# What OBP7 of Eupeodes corollae asks of a small helical binder

The target is OBP7, an odorant-binding protein from the hoverfly Eupeodes corollae. Proteins of this family are small and soluble, and they carry odor molecules in insects.

Target sequence: MKFFIILVTLVALTAAKYELKSREEWFNIQDYCDERFKVSPEFREKHKDDKYVPKEIFRTILCYLRGLELWNDSEGFSIDKLMVGLESVKDNIKNYNAVILRQSLAQCTSDKNTEGIAPFDWAYRCFKCFTDNRYIMEAFKVATFYKEDKKDADE

The site is mostly helical and largely greasy. Trp26, Phe27, Tyr64, Leu65, Leu82, Phe127 and Phe140 form much of it, while Asp31, Asp34, Arg44 and Lys48 add charge at its edges. The C-terminal stretch around Ala143 to Phe145 lines another side.

The binder is a 67-residue minibinder with three helices. Helix 1 lies along the greasy surface, a loop leads to helix 2, and helix 3 runs past Trp26, Phe27 and Asp31.

Starting binder: MSEEEEKAAVLAAVIFFIFHGRGPYRMSDEEIEEYIRQADEIEDDPTPVAIVYRFNAEMLRRWRRRQ

Backbone model:
Amino acid sequence: MKFFIILVTLVALTAAKYELKSREEWFNIQDYCDERFKVSPEFREKHKDDKYVPKEIFRTILCYLRGLELWNDSEGFSIDKLMVGLESVKDNIKNYNAVILRQSLAQCTSDKNTEGIAPFDWAYRCFKCFTDNRYIMEAFKVATFYKEDKKDADE
Amino acid sequence: MSEEEEKAAVLAAVIFFIFHGRGPYRMSDEEIEEYIRQADEIEDDPTPVAIVYRFNAEMLRRWRRRQ
Repeated sequence: MKFFIILVTLVALTAAKYELKSREEWFNIQDYCDERFKVSPEFREKHKDDKYVPKEIFRTILCYLRGLELWNDSEGFSIDKLMVGLESVKDNIKNYNAVILRQSLAQCTSDKNTEGIAPFDWAYRCFKCFTDNRYIMEAFKVATFYKEDKKDADE
Repeated sequence: MSEEEEKAAVLAAVIFFIFHGRGPYRMSDEEIEEYIRQADEIEDDPTPVAIVYRFNAEMLRRWRRRQ
């Protein structure tokens, strides 16, 4: 079952195309979401080391995800779109394996038992599942530790 | 780099901004300043990862202006 689903998903990725957001469209989404869902600097500092992002901050994140069409309240996360972004920088992702990464994402998103669960809570559940998976989080770190990446290169 | 390659690199940058535990909601002002400084040091690098760095720096600048 899972092996067949993985194969079908890989074929769909190679055959499916969709419109990506432009730089300007993304900045418009960012500006809208950041204006609507603000949190105080004190709240951010208090919670910056929490294992899971607080729901108050996740409202902004979900706003981004909806605007980018990475998340849809009916269908959930778009693994295909996540993979398009990650593939563009795969040479900078340690131990990149597209099949394993897609399977790992699917394990977090495949539970469609959403009866009685608001879309926000469904998205948050998926987001926490990603946070708990070290392989996913390593892929999501692409070009992210600017200070350490720069310092290591100088060494 | 083609327009489609640039859009894919932008999407990669947004994945960092959204999912990584060091996005703007987890970064101190000092960390944001340092990120922007480091991104400015690679302004002419055409590789996808350098585009991601510079795009993230611009997202951080815009985020700060609204605070």

Each substitution's effect is inferred from how a structure-prediction model scores the interface; structures and outcomes alike are computed, not measured. Each mutant is compared with the baseline, the best design so far.

## 1. Arg26Ser

Binder Arg26 sits in the loop after helix 1. Its side chain hydrogen-bonds to the backbone of target Lys48 and Asp50 and rests against Lys48. What happens when a short serine takes its place?

Very little: the mutant is about as good a predicted binder as the baseline, which stays. Ser26 hardly reaches Lys48, and Tyr25 loses Val53, while Phe16 gains Ala143 and Ile42 gains Tyr146. The polar contacts lost at this edge are probably worth little, or are offset by those gains.

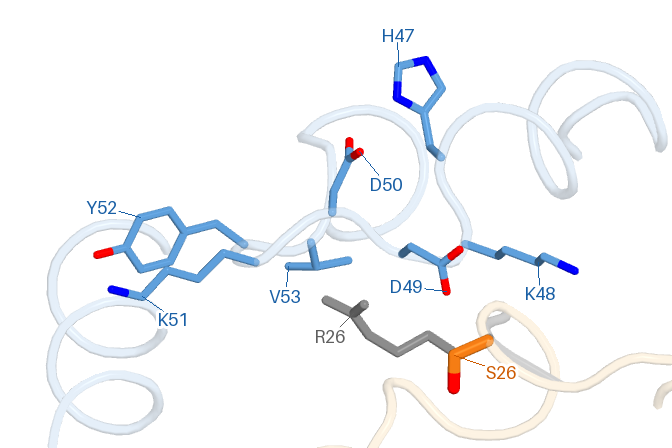
Close-up of Arg26Ser, old side chain gray and new one orange, with target residues His47, Lys48, Asp49, Asp50, Lys51, Tyr52 and Val53 in blue. The close-ups each come from a single predicted structure, whose polar contacts are dashed; the discussion ignores those that don't recur across predictions.

## 2. Glu58Lys/Met59Glu

On helix 3, Glu58 lies against target Phe27. Met59 covers Trp26 and Gln30, and its backbone hydrogen-bonds to Gln30. Can this stretch take a lysine and a glutamate instead?

The mutant is a poorer predicted binder, so the baseline is kept. Lys58 now sits near Arg23, positive beside positive. Glu59 hydrogen-bonds to Trp26 and Gln30 and touches Phe27, yet helix 1 loses contacts with Leu65, Leu68 and Leu82. Like charges at 58 and a charged group in a greasy spot at 59 could both contribute; the pair cannot be separated.

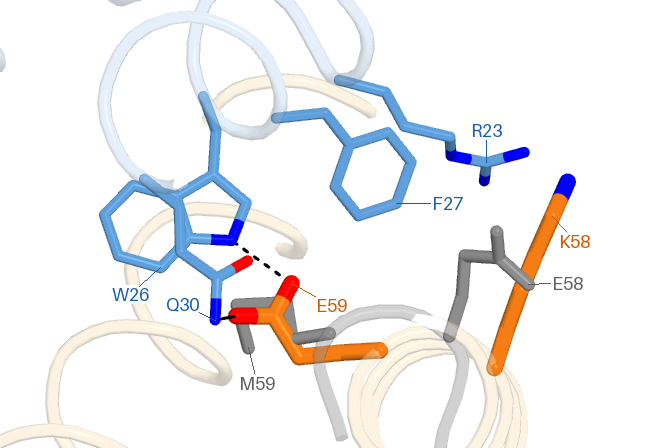
Close-up of Glu58Lys and Met59Glu with target residues Arg23, Trp26, Phe27 and Gln30.

## 3. Glu34Gln/Tyr53Asn

Glu34, on helix 2, only grazes target Lys147. Tyr53, on helix 3, lies against Ala143 and Tyr146. Does the interface need either side chain?

By the score, the mutant and the baseline are nearly level, and the baseline remains. Gln34 has no lasting contact, but Asn53 still meets Ala143 and now Phe145. Phe16 also picks up Tyr146, and Gln38 picks up Phe145. Perhaps the C-terminal stretch is forgiving because neighboring side chains can share the work.

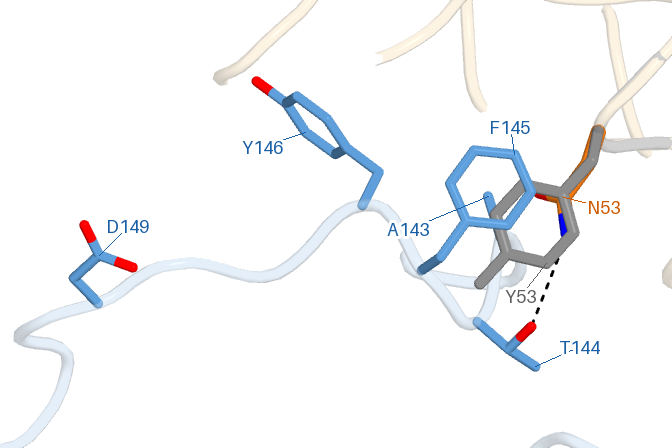
Close-up of Tyr53Asn with target residues Ala143, Thr144, Phe145, Tyr146 and Asp149.

## 4. Arg26Met/Arg66Asp

Arg26 is again the loop residue bound to Lys48 and Asp50. Arg66, near the end of helix 3, lies against target Asp31 and Asp34 and forms a salt bridge with Asp31. How does the design fare with methionine and aspartate here?

It is expected to be a weaker binder, and the baseline does not change. Met26 still covers Lys48, but Asp66 brings a negative charge close to Asp31. That repulsion is the likelier cause, since Arg26Ser alone made little difference, though this pair does not prove it.

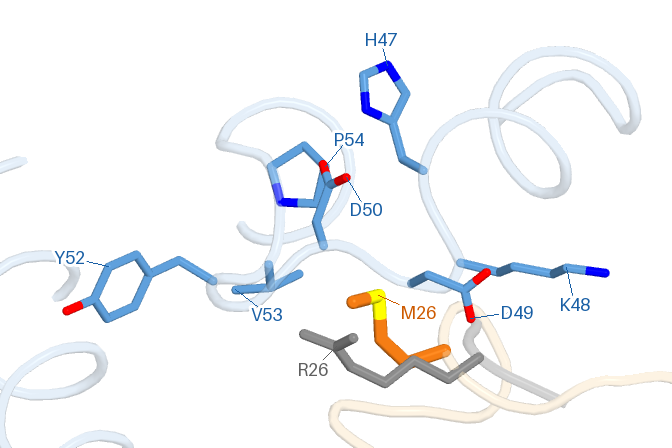
Close-up of Arg26Met with target residues His47, Lys48, Asp49, Asp50, Tyr52, Val53 and Pro54.

## 5. His20Gln/Trp63Arg

His20, at the end of helix 1, touches target Lys141, Thr144 and Phe145. Trp63, on helix 3, covers Arg44. Would losing both aromatic rings matter?

Apparently not much: the mutant scores about level with the baseline, which carries on. Gln20 merely brushes Met137, and Arg63 sits near Arg44 with the same charge. Leu11 gains Val84, while Phe19 loses Leu82. The contacts look worse on balance and do not explain the near-tie.

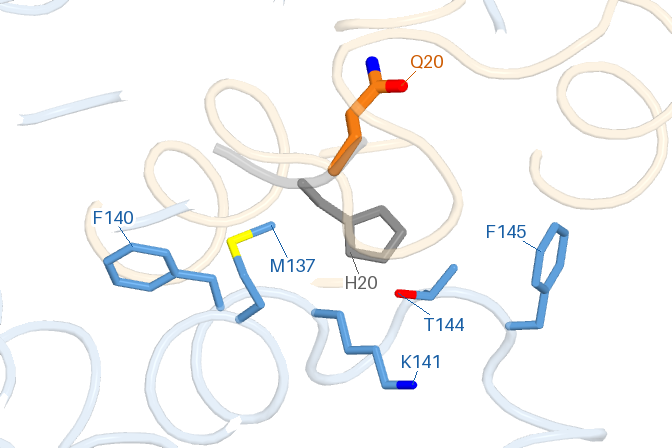
Close-up of His20Gln with target residues Met137, Phe140, Lys141, Thr144 and Phe145.

## 6. Tyr25Glu/Gln38Glu

In the loop, Tyr25 rests on target Val53, Ile57 and Ile61. On helix 2, Gln38 touches Lys147. What do two new negative charges do?

They leave the predicted binding about where it was, and the baseline holds. Glu25 keeps Ile57 and meets Arg44, but lies near the like-charged Asp34. Glu38 forms a salt bridge with Lys147. Favorable charge pairing may make up for the lost greasy contact, though the two effects cannot be told apart.

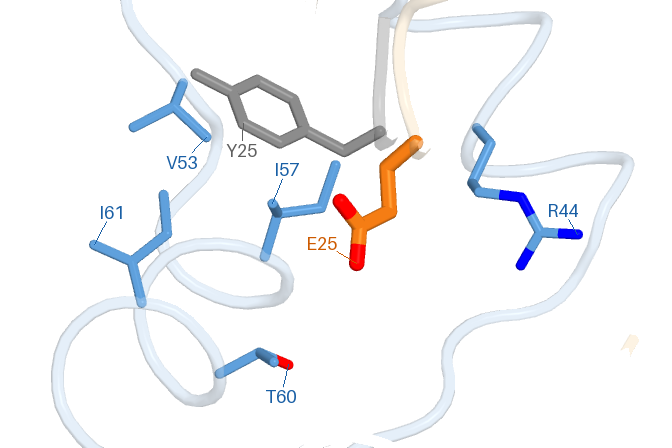
Close-up of Tyr25Glu with target residues Arg44, Val53, Ile57, Thr60 and Ile61.

## 7. Phe19Tyr/Glu34Asp

Phe19, on helix 1, is deeply engaged, touching target Leu65, Phe77, Leu82, Phe127, Phe130 and Phe140. Glu34 still only grazes Lys147. Is there room for a hydroxyl group at 19?

The score hardly separates the mutant from the baseline, which is retained. The modelled binder shifts on the target, however. Tyr19 now only skims Met137 and Phe140, Asp34 has no steady partner, and Ala8 loses its backbone hydrogen bond to Ser88. Elsewhere, Glu41 gains a salt bridge with Lys147. Because the whole binder has moved, this near-tie says little about position 19 itself.

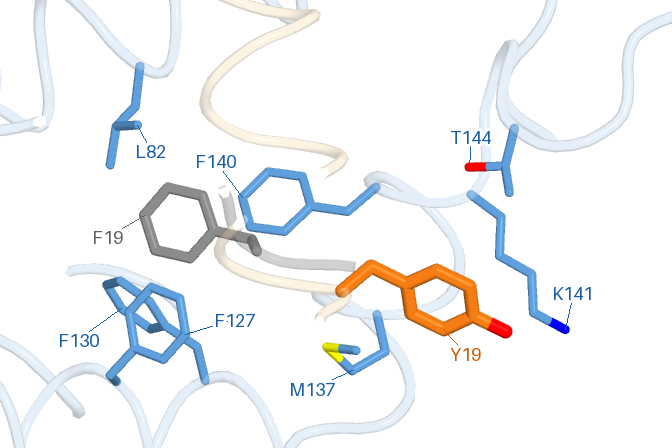
Close-up of Phe19Tyr with target residues Leu82, Phe127, Phe130, Met137, Phe140, Lys141 and Thr144.

## 8. Phe17Glu/Glu34Ser

Phe17, on helix 1, lies against target Tyr64, ring near ring. Glu34 is the lightly engaged helix 2 residue. Can a charged side chain replace the phenylalanine while serine replaces the glutamate?

This mutant is inferior by the score, and the baseline stands. Neither Glu17 nor Ser34 keeps a steady contact, though Leu11 gains Val84 and His20 gains Met137. A charge is a poor substitute for an aromatic ring beside Tyr64, which probably accounts for much of the loss, but the pairing leaves some doubt.

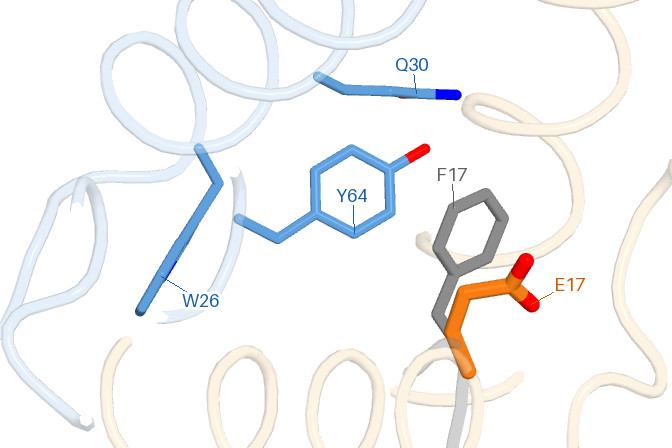
Close-up of Phe17Glu with target residues Trp26, Gln30 and Tyr64.

## 9. Ala12Leu/Phe17Asn

Ala12 fits against target Gly85 and Val89 on helix 1, and Phe17 again meets Tyr64. Does a larger residue at 12, combined with a small polar one at 17, help or hurt?

It hurts: a weaker binder is expected, and the baseline is unchanged. Leu12 adds Leu86 to its contacts, but Asn17 touches nothing steadily. Ala8 loses its backbone bond to Ser88, and Phe19 loses Leu82. Leucine's bulk may disturb the close fit of helix 1, and the missing ring at 17 may cost as well; the two are not separated.

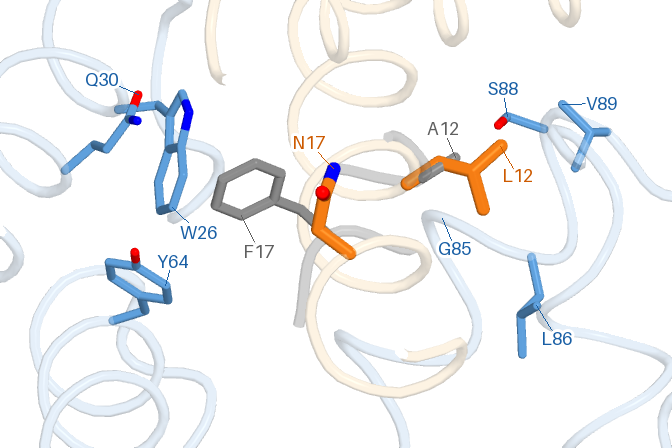
Close-up of Ala12Leu and Phe17Asn with target residues Trp26, Gln30, Tyr64, Gly85, Leu86, Ser88 and Val89.

## 10. Arg26Glu

Arg26 hydrogen-bonds to the backbone of target Lys48 and Asp50. With lysine so near, is a negative charge any better?

No real difference appears; the mutant ranks beside the baseline, which remains in place. Glu26 scarcely touches Lys48 and forms no salt bridge with it. Phe16 gains Ala143 and Leu11 gains Val84, while Phe19 loses Leu82. Opposite charge seems to bring little when the side chain makes no firm contact.

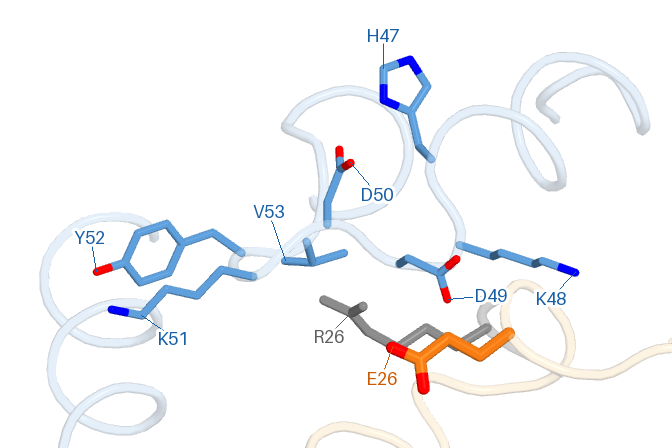
Close-up of Arg26Glu with target residues His47, Lys48, Asp49, Asp50, Lys51, Tyr52 and Val53.

## 11. Val14Gln

Val14, on helix 1, packs against target Trp26 and Leu68. Can a longer, polar glutamine serve in this largely greasy place?

Yes: the mutant is a better predicted binder and becomes the new baseline. Gln14 keeps both Trp26 and Leu68. Phe17 now reaches Trp26 as well, and Leu11 reaches Val84, although Ile18 gives up Phe127. Glutamine's length probably lets it hold the same greasy partners despite its polar end.

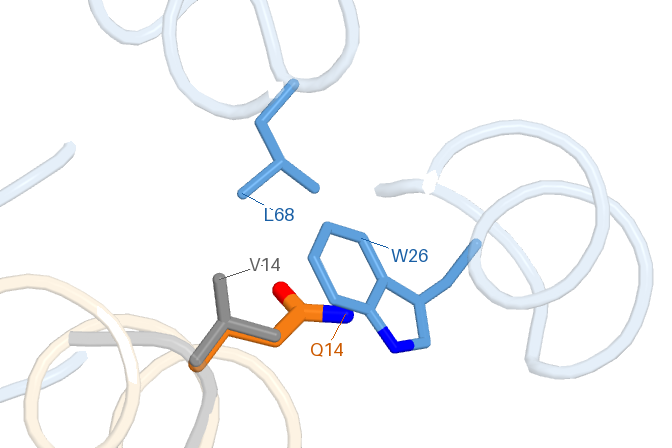
Close-up of Val14Gln with target residues Trp26 and Leu68.

## 12. Ala50Thr

Ala50, on helix 3, just grazes target Tyr146. Does a slightly larger, polar side chain find more to hold?

It does not, and the predicted binding is much the same, so the Gln14 design remains the baseline. Thr50 has no steady partner, while Phe16 gains Val89, Phe140 and Val142. Position 50 probably lies too far out for so small a change to count.

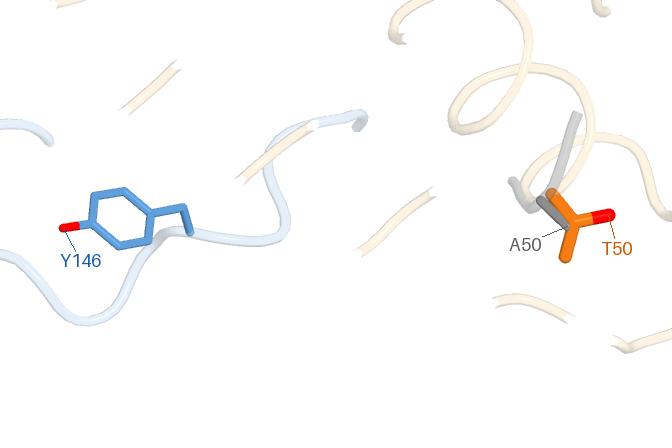
Close-up of Ala50Thr with target residue Tyr146.

## 13. Tyr53Val/Arg66Asn

In the current baseline, Tyr53 touches target residues Ala143 to Tyr146, and its side chain hydrogen-bonds to the backbone of Thr144, Phe145 and Tyr146. Arg66 lies against Asp31, forms a salt bridge with Glu35, and uses its backbone to bond to Lys38. Can smaller, uncharged residues do these jobs?

The mutant is superior by the score and is carried forward as the baseline. Val53 keeps only Ala143 and Phe145. Asn66 hydrogen-bonds to Asp31 and Asp34 and retains the backbone bond to Lys38, while neighboring Arg62 now reaches Gln30 and Asp31. A small polar residue at 66 may leave room for Arg62, but the pair does not show which substitution helps.

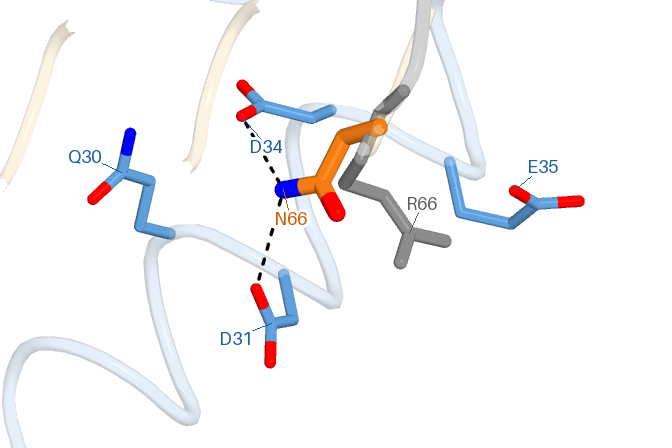
Close-up of Arg66Asn with target residues Gln30, Asp31, Asp34 and Glu35.

## 14. Asn66Arg

Asn66 now hydrogen-bonds to target Asp31 and Asp34. If arginine returns here while Val53 stays, does a full charge improve on those bonds?

Far from it: this is a much poorer predicted binder, and the Asn66 baseline is kept. Arg66 regains a salt bridge with Asp31, but Arg62 loses both Asp31 and Gln30, and Phe16 loses Ala143. Two nearby arginines probably compete for the same acidic patch.

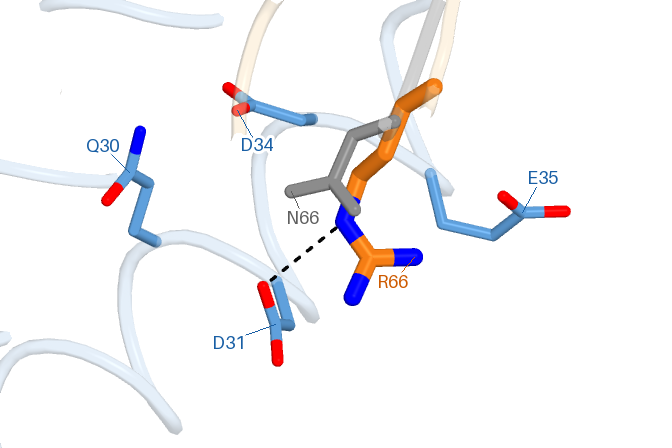
Close-up of Asn66Arg with target residues Gln30, Asp31, Asp34 and Glu35.

## 15. Met59Ile/Gln67Glu

Met59 covers target Trp26 and Phe27, and its backbone bonds to Gln30. Gln67, the last residue, has a backbone bond to Lys38. What follows from a branched side chain at 59 and a charge at 67?

A weaker binder is expected, and the baseline stays put. Ile59 keeps Trp26 and the backbone bond but loses Phe27. Glu67 touches Pro41 and forms a salt bridge with Arg44, which also gains Asp29. Isoleucine's shorter reach may be to blame, but the two substitutions came together.

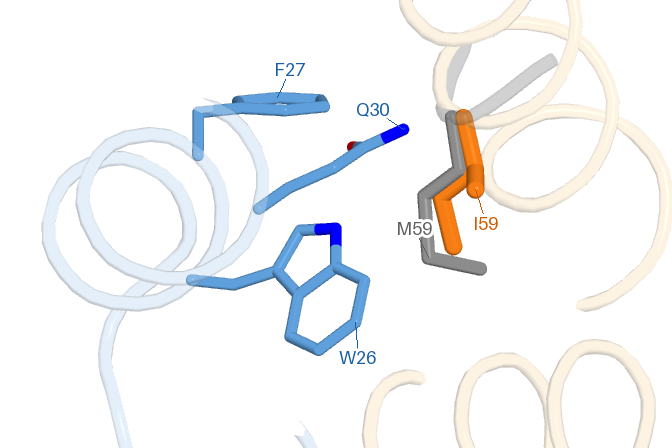
Close-up of Met59Ile with target residues Trp26, Phe27 and Gln30.

## 16. Phe17Tyr

Phe17 now touches both target Trp26 and Tyr64. Does tyrosine, which keeps the ring and adds a hydroxyl, change the result?

Hardly: it is about equal to the baseline as a predicted binder, and the baseline is not replaced. Tyr17 keeps Tyr64 and gains a hydrogen bond to Gln30, but gives up Trp26. A polar bond gained for a greasy contact lost is a plausible even trade.

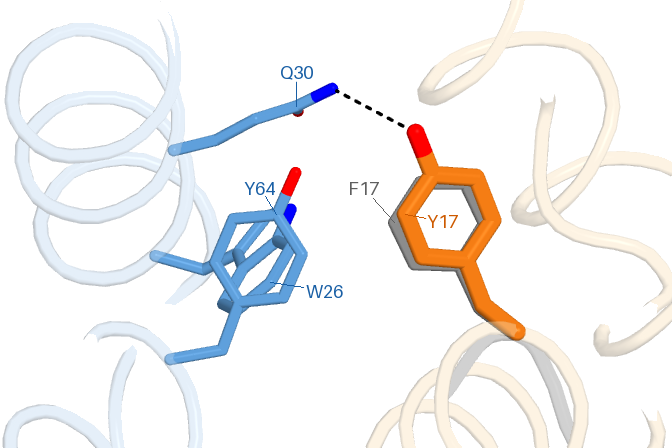
Close-up of Phe17Tyr with target residues Trp26, Gln30 and Tyr64.

## 17. Lys7Arg/Asn66Arg

Lys7, near the start of helix 1, touches target Leu20. Asn66 again bonds to Asp31 and Asp34. Could an arginine at 7 make arginine at 66 acceptable?

The mutant is inferior by the score, so the baseline survives. Arg7 does well locally, bonding to the backbone of Leu20 and touching Lys21 and Ser22. Arg66 forms its salt bridge with Asp31, but Arg62 again loses Gln30 and Asp31. The same crowding of positive charge at 66 is the likely cause.

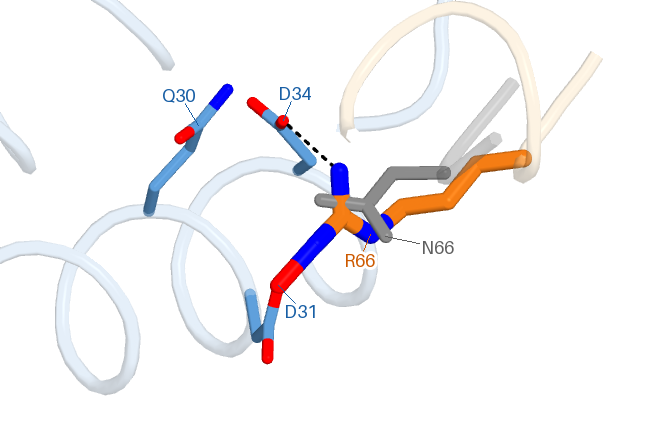
Close-up of Asn66Arg with target residues Gln30, Asp31 and Asp34.

## 18. Pro24Gly/Val53Tyr

Pro24, in the loop, has no steady target contact. Val53 meets target Ala143 and Phe145. What if the loop receives glycine and helix 3 takes back its tyrosine?

The design improves: it is expected to be a stronger binder and becomes the baseline. Gly24 barely meets Arg44, and Tyr53 keeps the same two partners as valine. Arg22 now hydrogen-bonds to the backbone of Asp50 and Lys51, and Ala9's backbone bonds to Ser88, while Arg26 lets go of Lys48. Glycine may give the loop freedom to settle, but the shared change leaves the credit open.

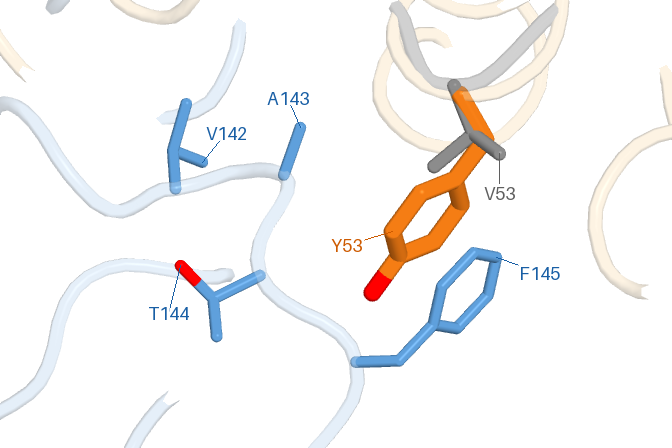
Close-up of Val53Tyr with target residues Val142, Ala143, Thr144 and Phe145.

## What this target wants from a binder

The last baseline is the best design overall, and a far better predicted binder than the start. It differs by Val14Gln, Pro24Gly and Arg66Asn, with Tyr53 restored.

Final binder: MSEEEEKAAVLAAQIFFIFHGRGGYRMSDEEIEEYIRQADEIEDDPTPVAIVYRFNAEMLRRWRRNQ

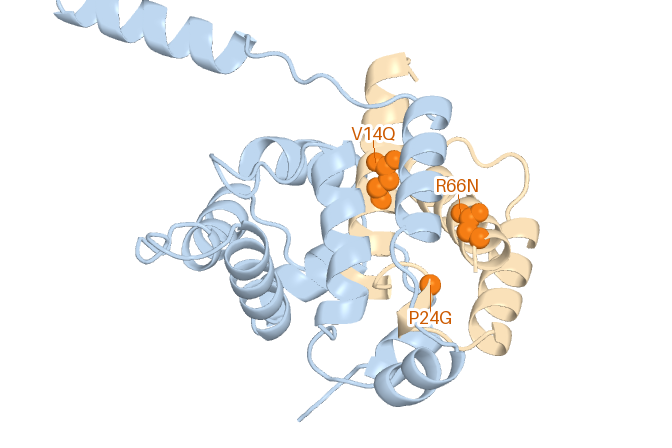
The whole final complex, target pale blue and binder pale orange, with the side chains that differ from the start as orange spheres.

The predictions favor a greasy helix 1 laid along the target's greasy surface. Position 17 wants an aromatic ring near Tyr64: phenylalanine and tyrosine score alike, while both mutants carrying glutamate or asparagine there do worse, though each had a second substitution. Position 14 suits glutamine, long enough to stay on Trp26 and Leu68. Phe19 has the richest set of greasy contacts, but its one test moved the whole binder, so its need is unproven. Small Ala12 is a sensible choice to keep, on weaker evidence.

On helix 3, Met59 is best left alone; glutamate and isoleucine both appear in poorer mutants, each with a partner. Position 66 gives the clearest lesson. Near Asp31 and Asp34, asparagine is favored over arginine, which is much worse when tested alone, and aspartate risks repulsion. An acidic patch does not always want the largest positive charge, especially when Arg62 already serves it.

Other places are forgiving. Position 26 takes serine or glutamate with little change, and position 53 accepts several side chains. Glycine at 24 is promising but not isolated. What to avoid, then, is charge in place of a greasy contact, like charges face to face, and added bulk where a helix already fits closely.